The target was an acyl carrier protein from Streptomyces, one of a family of small proteins that hold growing acyl chains during biosynthesis. The site was a mostly helical face with a mixture of charged and nonpolar side chains.

Target sequence: MFRRNKIESKNESNGESASEAGPVTEEAIRGWMVDYLQNKLSVDPSQVDTTRSFEDYGLDSRAGIQMCGKLEKFVELRLSPALLYEHSSIDAVATHLGQRLSEESSH

Starting design, a minibinder of 77 residues: SNAEKKARRRLYRRLKRDEKDLKQFIKDLEKALATGNYAAVLDDADDDGDPEAHVKYLIRMAKEMLAELKKLIKLVQ

Computed backbone of the complex, before any changes:
């Protein structure tokens, strides 16, 4: 019985460690957004420019809402879709949210 | 400055376009909810196994965005 608990802990360490490793970082957010846009827009990873505006990628408001909803679940923080108008690139969003999450986790 | 005026006009045009598109997106989402045709508005990245709940979530998000968009338009115009 106790051995199974240790095995579950070992098997779940990847998931539990990831889910409980502390707040999502700027680097994690950047990577998530790069991956999202690659899959959504079918762009080559070498062609993803994290300084390029979402508008220049052709991301419309529908796609922006969808992305914001998924990002909200990833960072576990309520996001306003208006965020994408104030921070118009992957780098701008990642820096902003990374800073915000770091500050909030200090509570 | 001229750069600031240009950026403001570009932002206003983008906000108005997005307002129009967002109103249409809400209509599409509500139709999908009413008809059960969730594939019309969901892509694979948004599907989490409960498409009806996800469509309802998107309606709430989109309506909140529309309200914020209208506020931003007033500030920019």
């Amino acid at each position: 019985m106790f051995r199974r608990n240790k095995i579950e802990s070992k098997n779940e360490s990847n998931g539990e460690s990831a889910s409980e490793a502390g707040p999502v970082t700027e680097e994690a957010i950047r990577g998530w957004m790069v991956d999202y846009l690659q899959n959504k827009l079918s762009v080559d990873p070498s062609q993803v420019d994290t300084t390029r505006s979402f508008e220049d990628y052709g991301l419309d408001s529908r796609a922006g809402i969808q992305m914001c909803g998924k990002l909200e679940k990833f960072v576990e923080l309520r996001l306003s879709p208006a965020l994408l108008y104030e921070h118009s690139s992957i780098d701008a969003v990642a820096t902003h949210l990374g800073q915000r999450l770091s500050e909030e986790s200090s509570h | 400055s001229n750069a600031e005026k240009k950026a403001r006009r570009r932002l206003y045009r983008r906000l108005k376009r997005d307002e129009k598109d967002l109103k249409q997106f809400i209509k599409d989402l509500e139709k999908a909810l009413a008809t059960g045709n969730y594939a019309a508005v969901l892509d694979d990245a948004d599907d989490d196994g409960d498409p009806e709940a996800h469509v309802k979530y998107l309606i709430r998000m989109a309506k909140e965005m529309l309200a914020e968009l209208k506020k931003l338009i007033k500030l920019v115009q």

All structures and binding outcomes here came from a model, and none was measured. Each step altered the best design so far, called the incumbent, and was compared with it. Target residues are identified as such, and all others belong to the binder.

The first step put histidine in place of Tyr57, alanine in place of Met61 and glutamate in place of Leu72, all in helix 3. Tyr57 had lain against target Gly69 and Lys73 and hydrogen-bonded to target Glu72, Met61 had met target Cys68 and Pro81, and Leu72 had grazed target Tyr85. Predicted binding was reduced. No reliable complex emerged, so the loss of methionine's nonpolar bulk was only one possible cause.

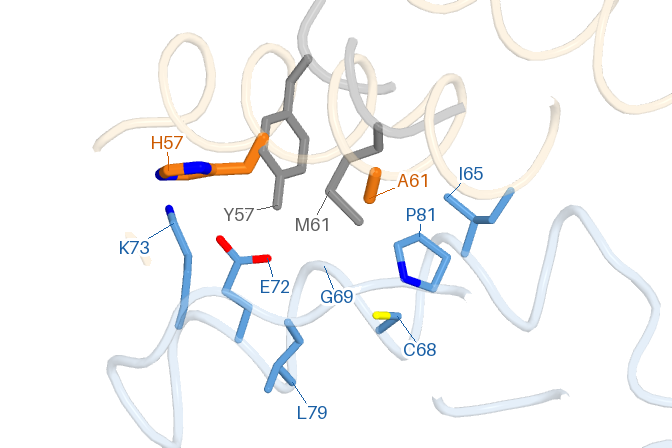
Alanine in place of Met61 and histidine in place of Tyr57 near target Cys68, Glu72 and Pro81, with old side chains gray, new ones orange and target residues blue. Each close-up shows one of several predicted models, with close polar atoms joined by dashes; the text follows the consensus of the predictions, so the two can differ.

In helix 1, step two tried tyrosine in place of Arg14, serine in place of Asp18 and valine in place of Phe25. Arg14 had touched target Glu55 and Tyr85, Asp18 target Ser61 and Tyr85, and Phe25 target Arg62 and Ile65. The variant underperformed in silico. Its position on the target was uncertain, and the three effects could not be separated.

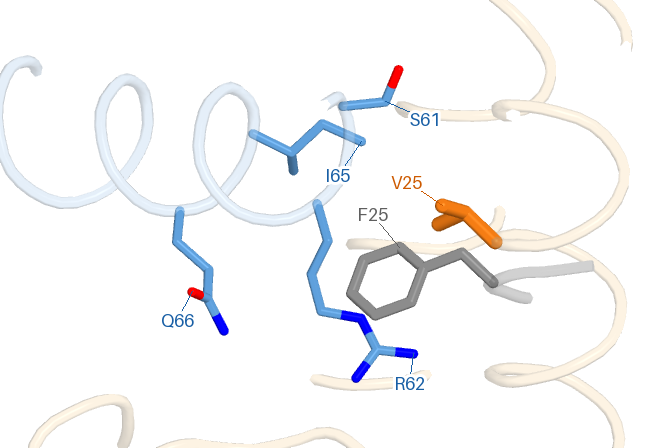
Valine in place of Phe25, beside target Arg62 and Ile65.

Step three placed histidine in place of Arg17, which had no steady partner, and asparagine in place of Asp18, which had hydrogen-bonded to target Tyr85. This design was predicted to bind more weakly. Asn18 only brushed target Ser61, and Arg14 and Leu15 lost contact with target Tyr85. The aspartate may have helped to seat helix 1, though it was not changed alone.

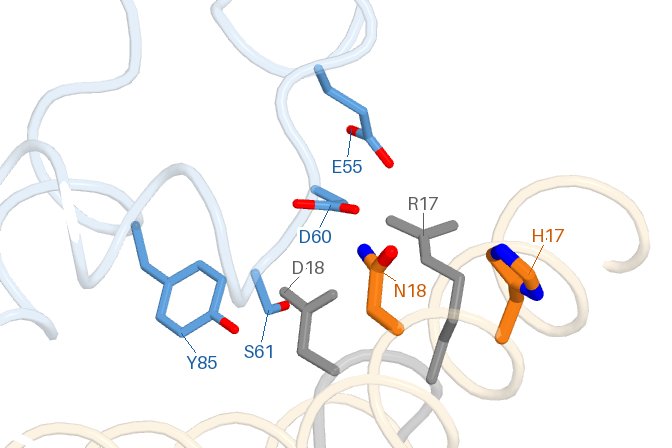
Asparagine in place of Asp18 and histidine in place of Arg17, near target Ser61 and Tyr85.

Next came lysine in place of Leu15, which had rested on target Tyr85, and asparagine in place of the unengaged Arg17. Predicted binding was essentially unchanged, and the incumbent stayed. Lys15 scarcely reached the tyrosine and Asp18 lost its hydrogen bond to it, while Asp46 gained a salt bridge to target Lys70. Either these shifts offset each other or the lost contacts mattered little.

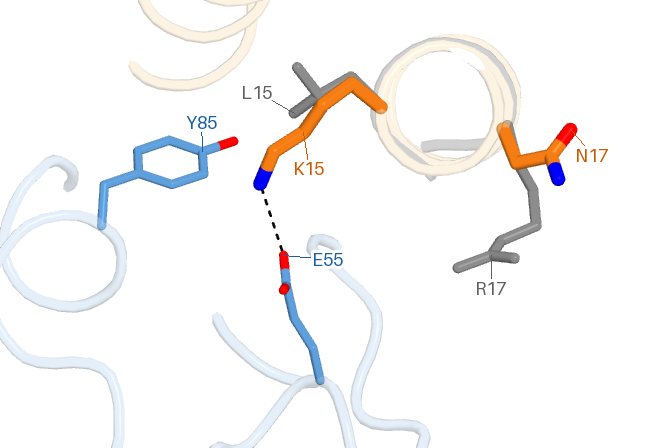
Lysine in place of Leu15 and asparagine in place of Arg17 near target Glu55 and Tyr85, with the old binder laid onto the new pose.

Step five made one change in helix 2, leucine in place of Asp48, which had formed a salt bridge with target Lys73. By the model, the variant was about as likely to bind, and it was not kept. Leu48 made only glancing contact with target Lys70, which gained Asp44 as a partner. The original salt bridge appeared dispensable.

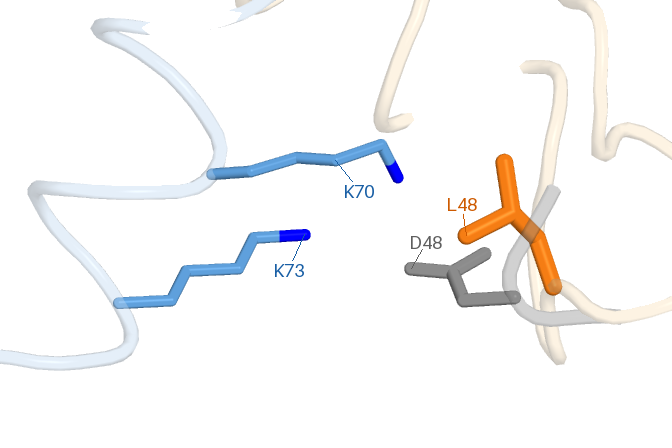
Leucine in place of Asp48, beside target Lys70 and Lys73.

Step six combined glutamine in place of Phe25, the ring against target Arg62 and Ile65, with asparagine in place of Val41, a loop residue with a backbone hydrogen bond to target Gln66. Weaker binding was predicted. The model gave no dependable arrangement, although loss of the aromatic surface was a plausible cause.

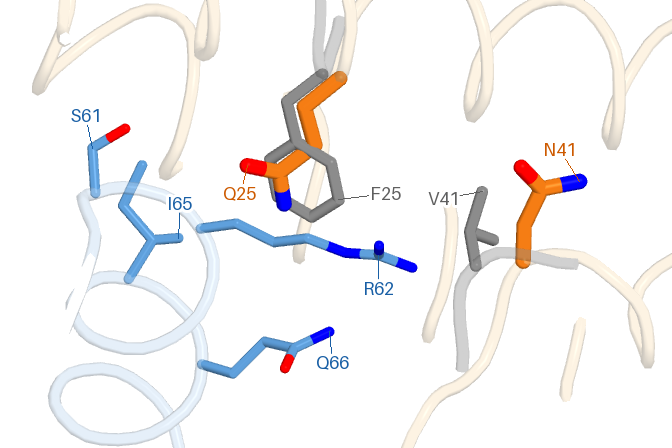
Glutamine in place of Phe25 and asparagine in place of Val41, near target Arg62, Ile65 and Gln66.

Step seven introduced isoleucine in place of Asp21 in helix 1 and tyrosine in place of Glu68 in helix 3. Asp21 had just reached target Ser61, and Glu68 had leaned on target Ala82. Predicted binding was improved, and this design became the incumbent. Ile21 settled against target Asp60, while Tyr68 touched both target Ala82 and Tyr85. Removing a negative charge near a target aspartate could have helped, as could adding a ring beside a target tyrosine.

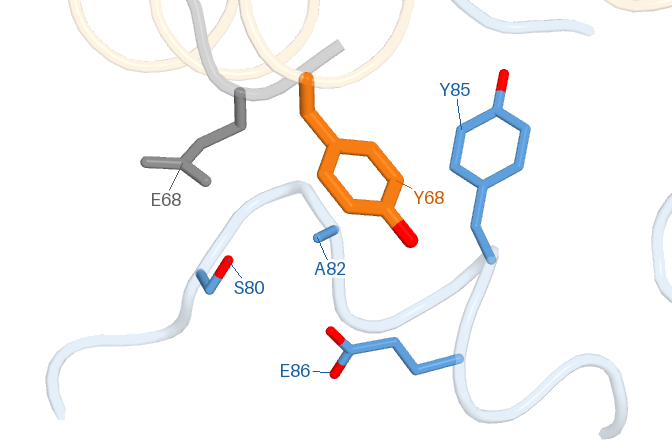
Tyrosine in place of Glu68, beside target Ala82 and Tyr85.

Step eight tested threonine in place of Asp18, valine in place of Phe25 and threonine in place of Asp48. Asp18 had hydrogen-bonded to target Ser61 and Tyr85, Phe25 had covered target Arg62, Ile65 and Gln66, and Asp48 had paired with target Lys73. The design was far less likely to bind, by the model, and could not be placed reliably. Since position 48 had tolerated leucine, the helix 1 changes were the likelier causes.

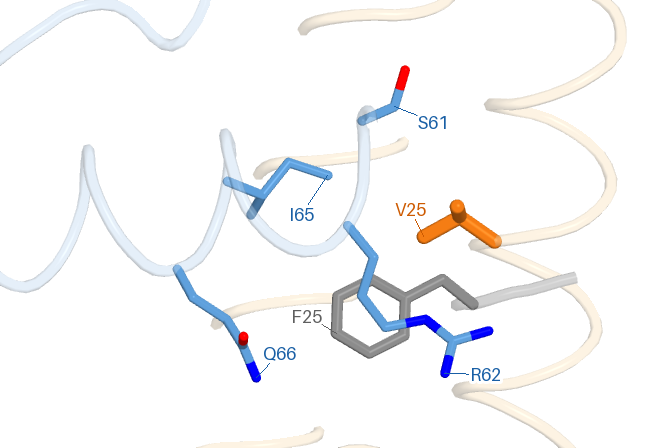
Valine in place of Phe25, near target Arg62, Ile65 and Gln66.

In step nine, phenylalanine went in place of Leu22, which had lightly touched target Ser61 and Ile65, and proline in place of Asp48, the partner of target Lys73. Predicted binding was reduced. Phe22 contacted target Ser61, Arg62 and Ile65, but the contacts of Arg14 and Asp18 shifted, and Pro48 had no steady partner. The larger ring may have nudged helix 1, or proline, which lacks a backbone amide hydrogen, may have disturbed helix 2.

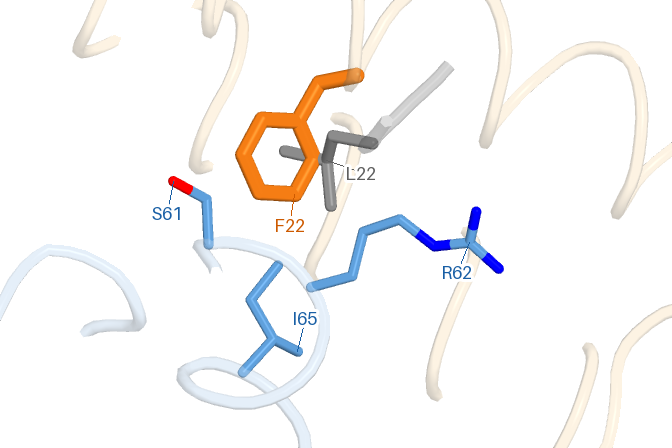
Phenylalanine in place of Leu22, beside target Ser61, Arg62 and Ile65.

Step ten brought valine in place of Arg14, lysine in place of Ala62 and arginine in place of Leu72. Arg14 had made a salt bridge to target Glu55, while Ala62 and Leu72 had skimmed target Ile65 and Tyr85, respectively. The variant was predicted to bind much more weakly. With no trustworthy structure to inspect, the lost ion pair and the new charges beside nonpolar target surface both remained possible reasons.

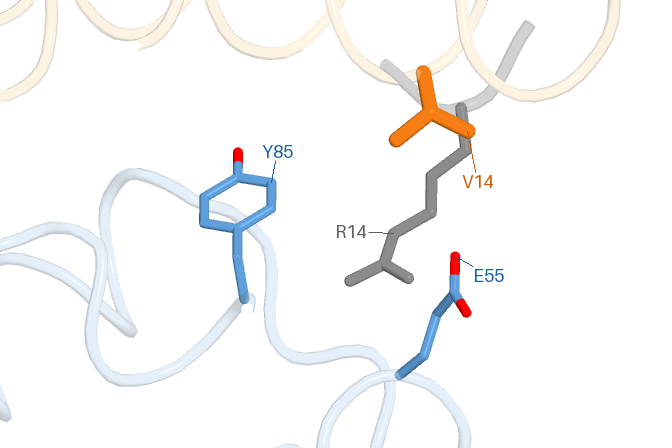
Valine in place of Arg14, near target Glu55 and Tyr85.

The sole change in step eleven was arginine in place of Phe25, whose ring had spanned target Arg62, Ile65 and Gln66. Predicted binding was greatly reduced. Of those three, Arg25 kept only target Arg62, bringing two positive charges together. Repulsion probably compounded the loss of nonpolar contact.

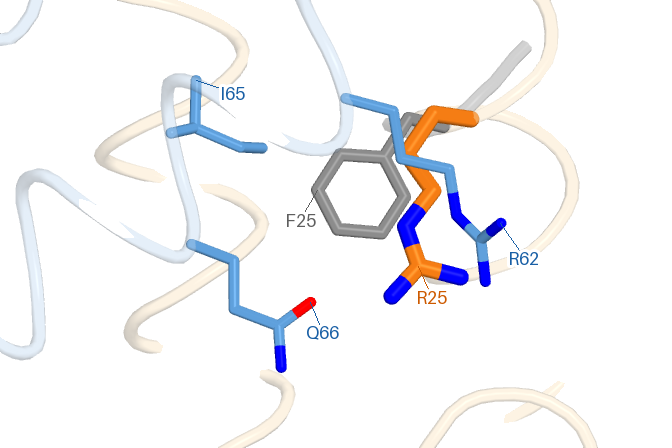
Arginine in place of Phe25, beside target Arg62, Ile65 and Gln66.

Step twelve paired glutamine in place of that same Phe25 with tyrosine in place of Asp43, a loop residue in faint contact with target Lys40 and Gln66. The pair underperformed by a wide margin in silico. Gln25 still touched target Arg62 and Ile65 and hydrogen-bonded to the arginine's backbone, and Tyr43 reached target Leu41, Ala63 and Gln66. These contacts did not explain the drop, but it fitted the pattern that every variant lacking Phe25 had fared worse.

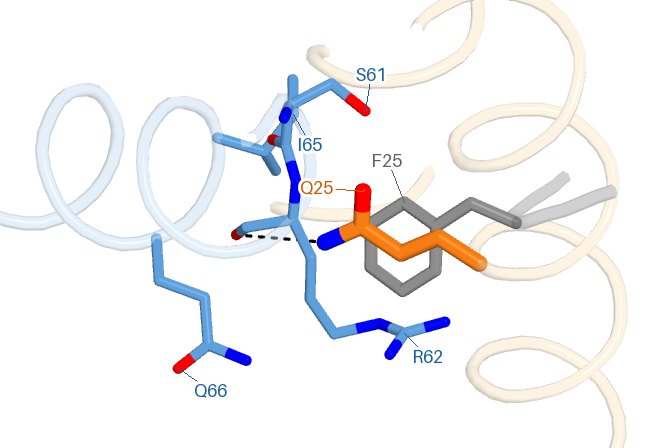
Glutamine in place of Phe25, near target Arg62 and Ile65.

Step thirteen put serine in place of Ile21, which had sat against target Asp60. The model rated the design less likely to bind. Ser21 hardly reached target Asp60 and Ser61. Because serine is also uncharged, the result suggested that isoleucine offered more than the absence of a negative charge, perhaps its bulk or its greater tendency to form a helix.

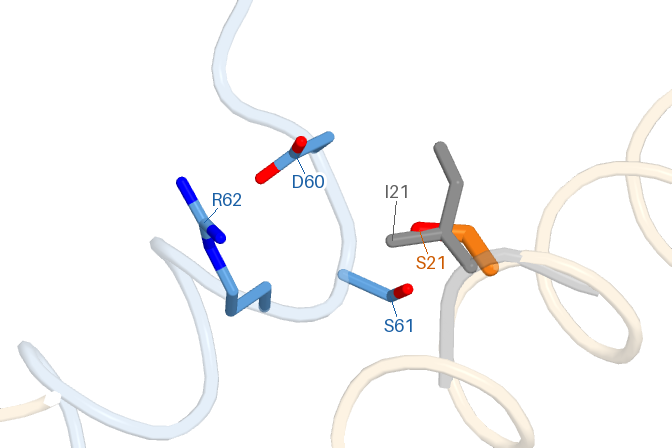
Serine in place of Ile21, beside target Asp60 and Ser61.

Step fourteen tried leucine in place of Tyr57, which had lain over target Gly69 and Glu72 and hydrogen-bonded to the latter. The design was predicted to bind far more tightly and became the incumbent. Leu57 touched only target Gly69, but its neighbours gained contacts: His54 met target Lys73, Arg60 formed a salt bridge with target Glu72, and Met61 reached target Gly69. Glycine has no side chain, and the smaller leucine may have let helix 3 fit more closely over it.

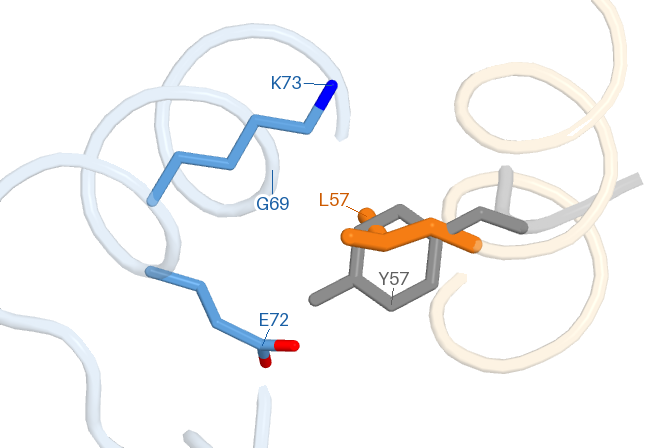
Leucine in place of Tyr57, near target Gly69, Glu72 and Lys73.

Step fifteen used alanine in place of Leu15, threonine in place of Leu22 and glutamate in place of Asp47. Leu15 had grazed target Tyr85, Leu22 had rested on target Ser61, and Asp47 in helix 2 had made no lasting contact. The variant outperformed the incumbent in silico and replaced it. Thr22 hydrogen-bonded to target Ser61, while Ala15 stayed marginal and Glu47 unengaged. Arg10 gained salt bridges to target Glu55 and Asp56 as Arg14 lost its own, and Leu11 met target Tyr85. Smaller side chains may have let helix 1 reseat, but no single change could be credited.

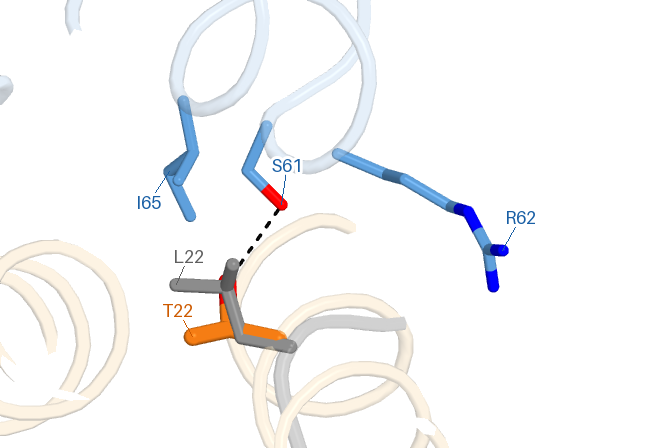
Threonine in place of Leu22, beside target Ser61, Arg62 and Ile65.

Step sixteen placed valine in place of Ala15, arginine in place of Gln24 and glutamate in place of Asp28, all in helix 1. Ala15 had only just met target Tyr85, Gln24 had lacked a steady partner, and Asp28 had made a salt bridge to target Arg62. Predicted binding was about level, so the incumbent stayed. Glu28 preserved the bridge, Arg24 remained free, and Val15 gained contact with target Tyr85 as Leu11 lost it, apparently an even trade.

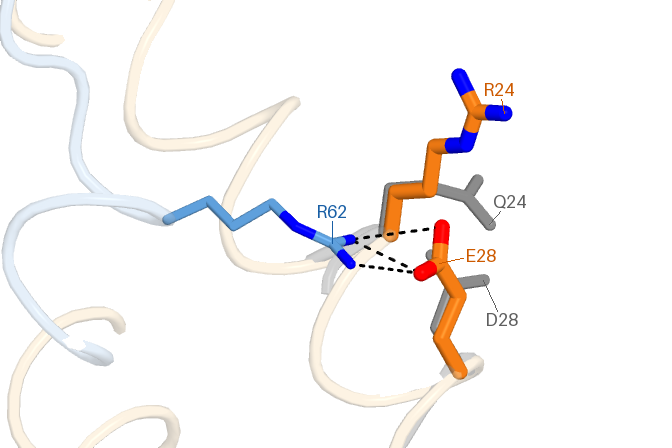
Glutamate in place of Asp28 and arginine in place of Gln24, near target Arg62.

The best design overall came from step fifteen and was predicted to bind far more tightly than the start, with a confidently modelled interface. It carried forward Ala15, Ile21, Thr22, Glu47, Leu57 and Tyr68.

Final sequence: SNAEKKARRRLYRRAKRDEKITKQFIKDLEKALATGNYAAVLDDADEDGDPEAHVKLLIRMAKEMLAYLKKLIKLVQ

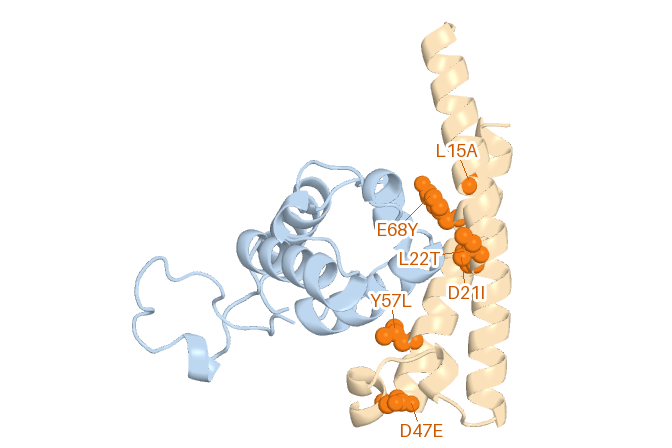
The whole final complex, with the target pale blue, the binder pale orange and side chains that differ from the start as orange spheres.

The predictions favored a binder that laid helices 1 and 3 across the site. Helix 1 did best with aromatic Phe25 over target Arg62, Ile65 and Gln66, and with a sizeable nonpolar residue at position 21. Hydrogen bonds from Asp18 and Thr22 to target Ser61 also featured, though neither residue was changed alone. On helix 3, the model strongly preferred leucine to tyrosine at position 57, opposite target Gly69. Met61 and Met65 covered the area around target Pro81, and Tyr68, Leu69 and Leu72 gathered around target Tyr85. Complementary charges lined the edges, with Arg10 facing target Glu55 and Asp56, Asp28 facing target Arg62, and Arg60 facing target Glu72.

Position 15 tolerated several side chains, and the salt bridge at position 48 seemed optional. The clearest things to avoid, by the model, were a positive charge at position 25 and a small polar residue at position 21. Combined changes also argued, less directly, against valine or glutamine at position 25, replacing Asp18, and placing new charges beside target Ile65 or at position 72.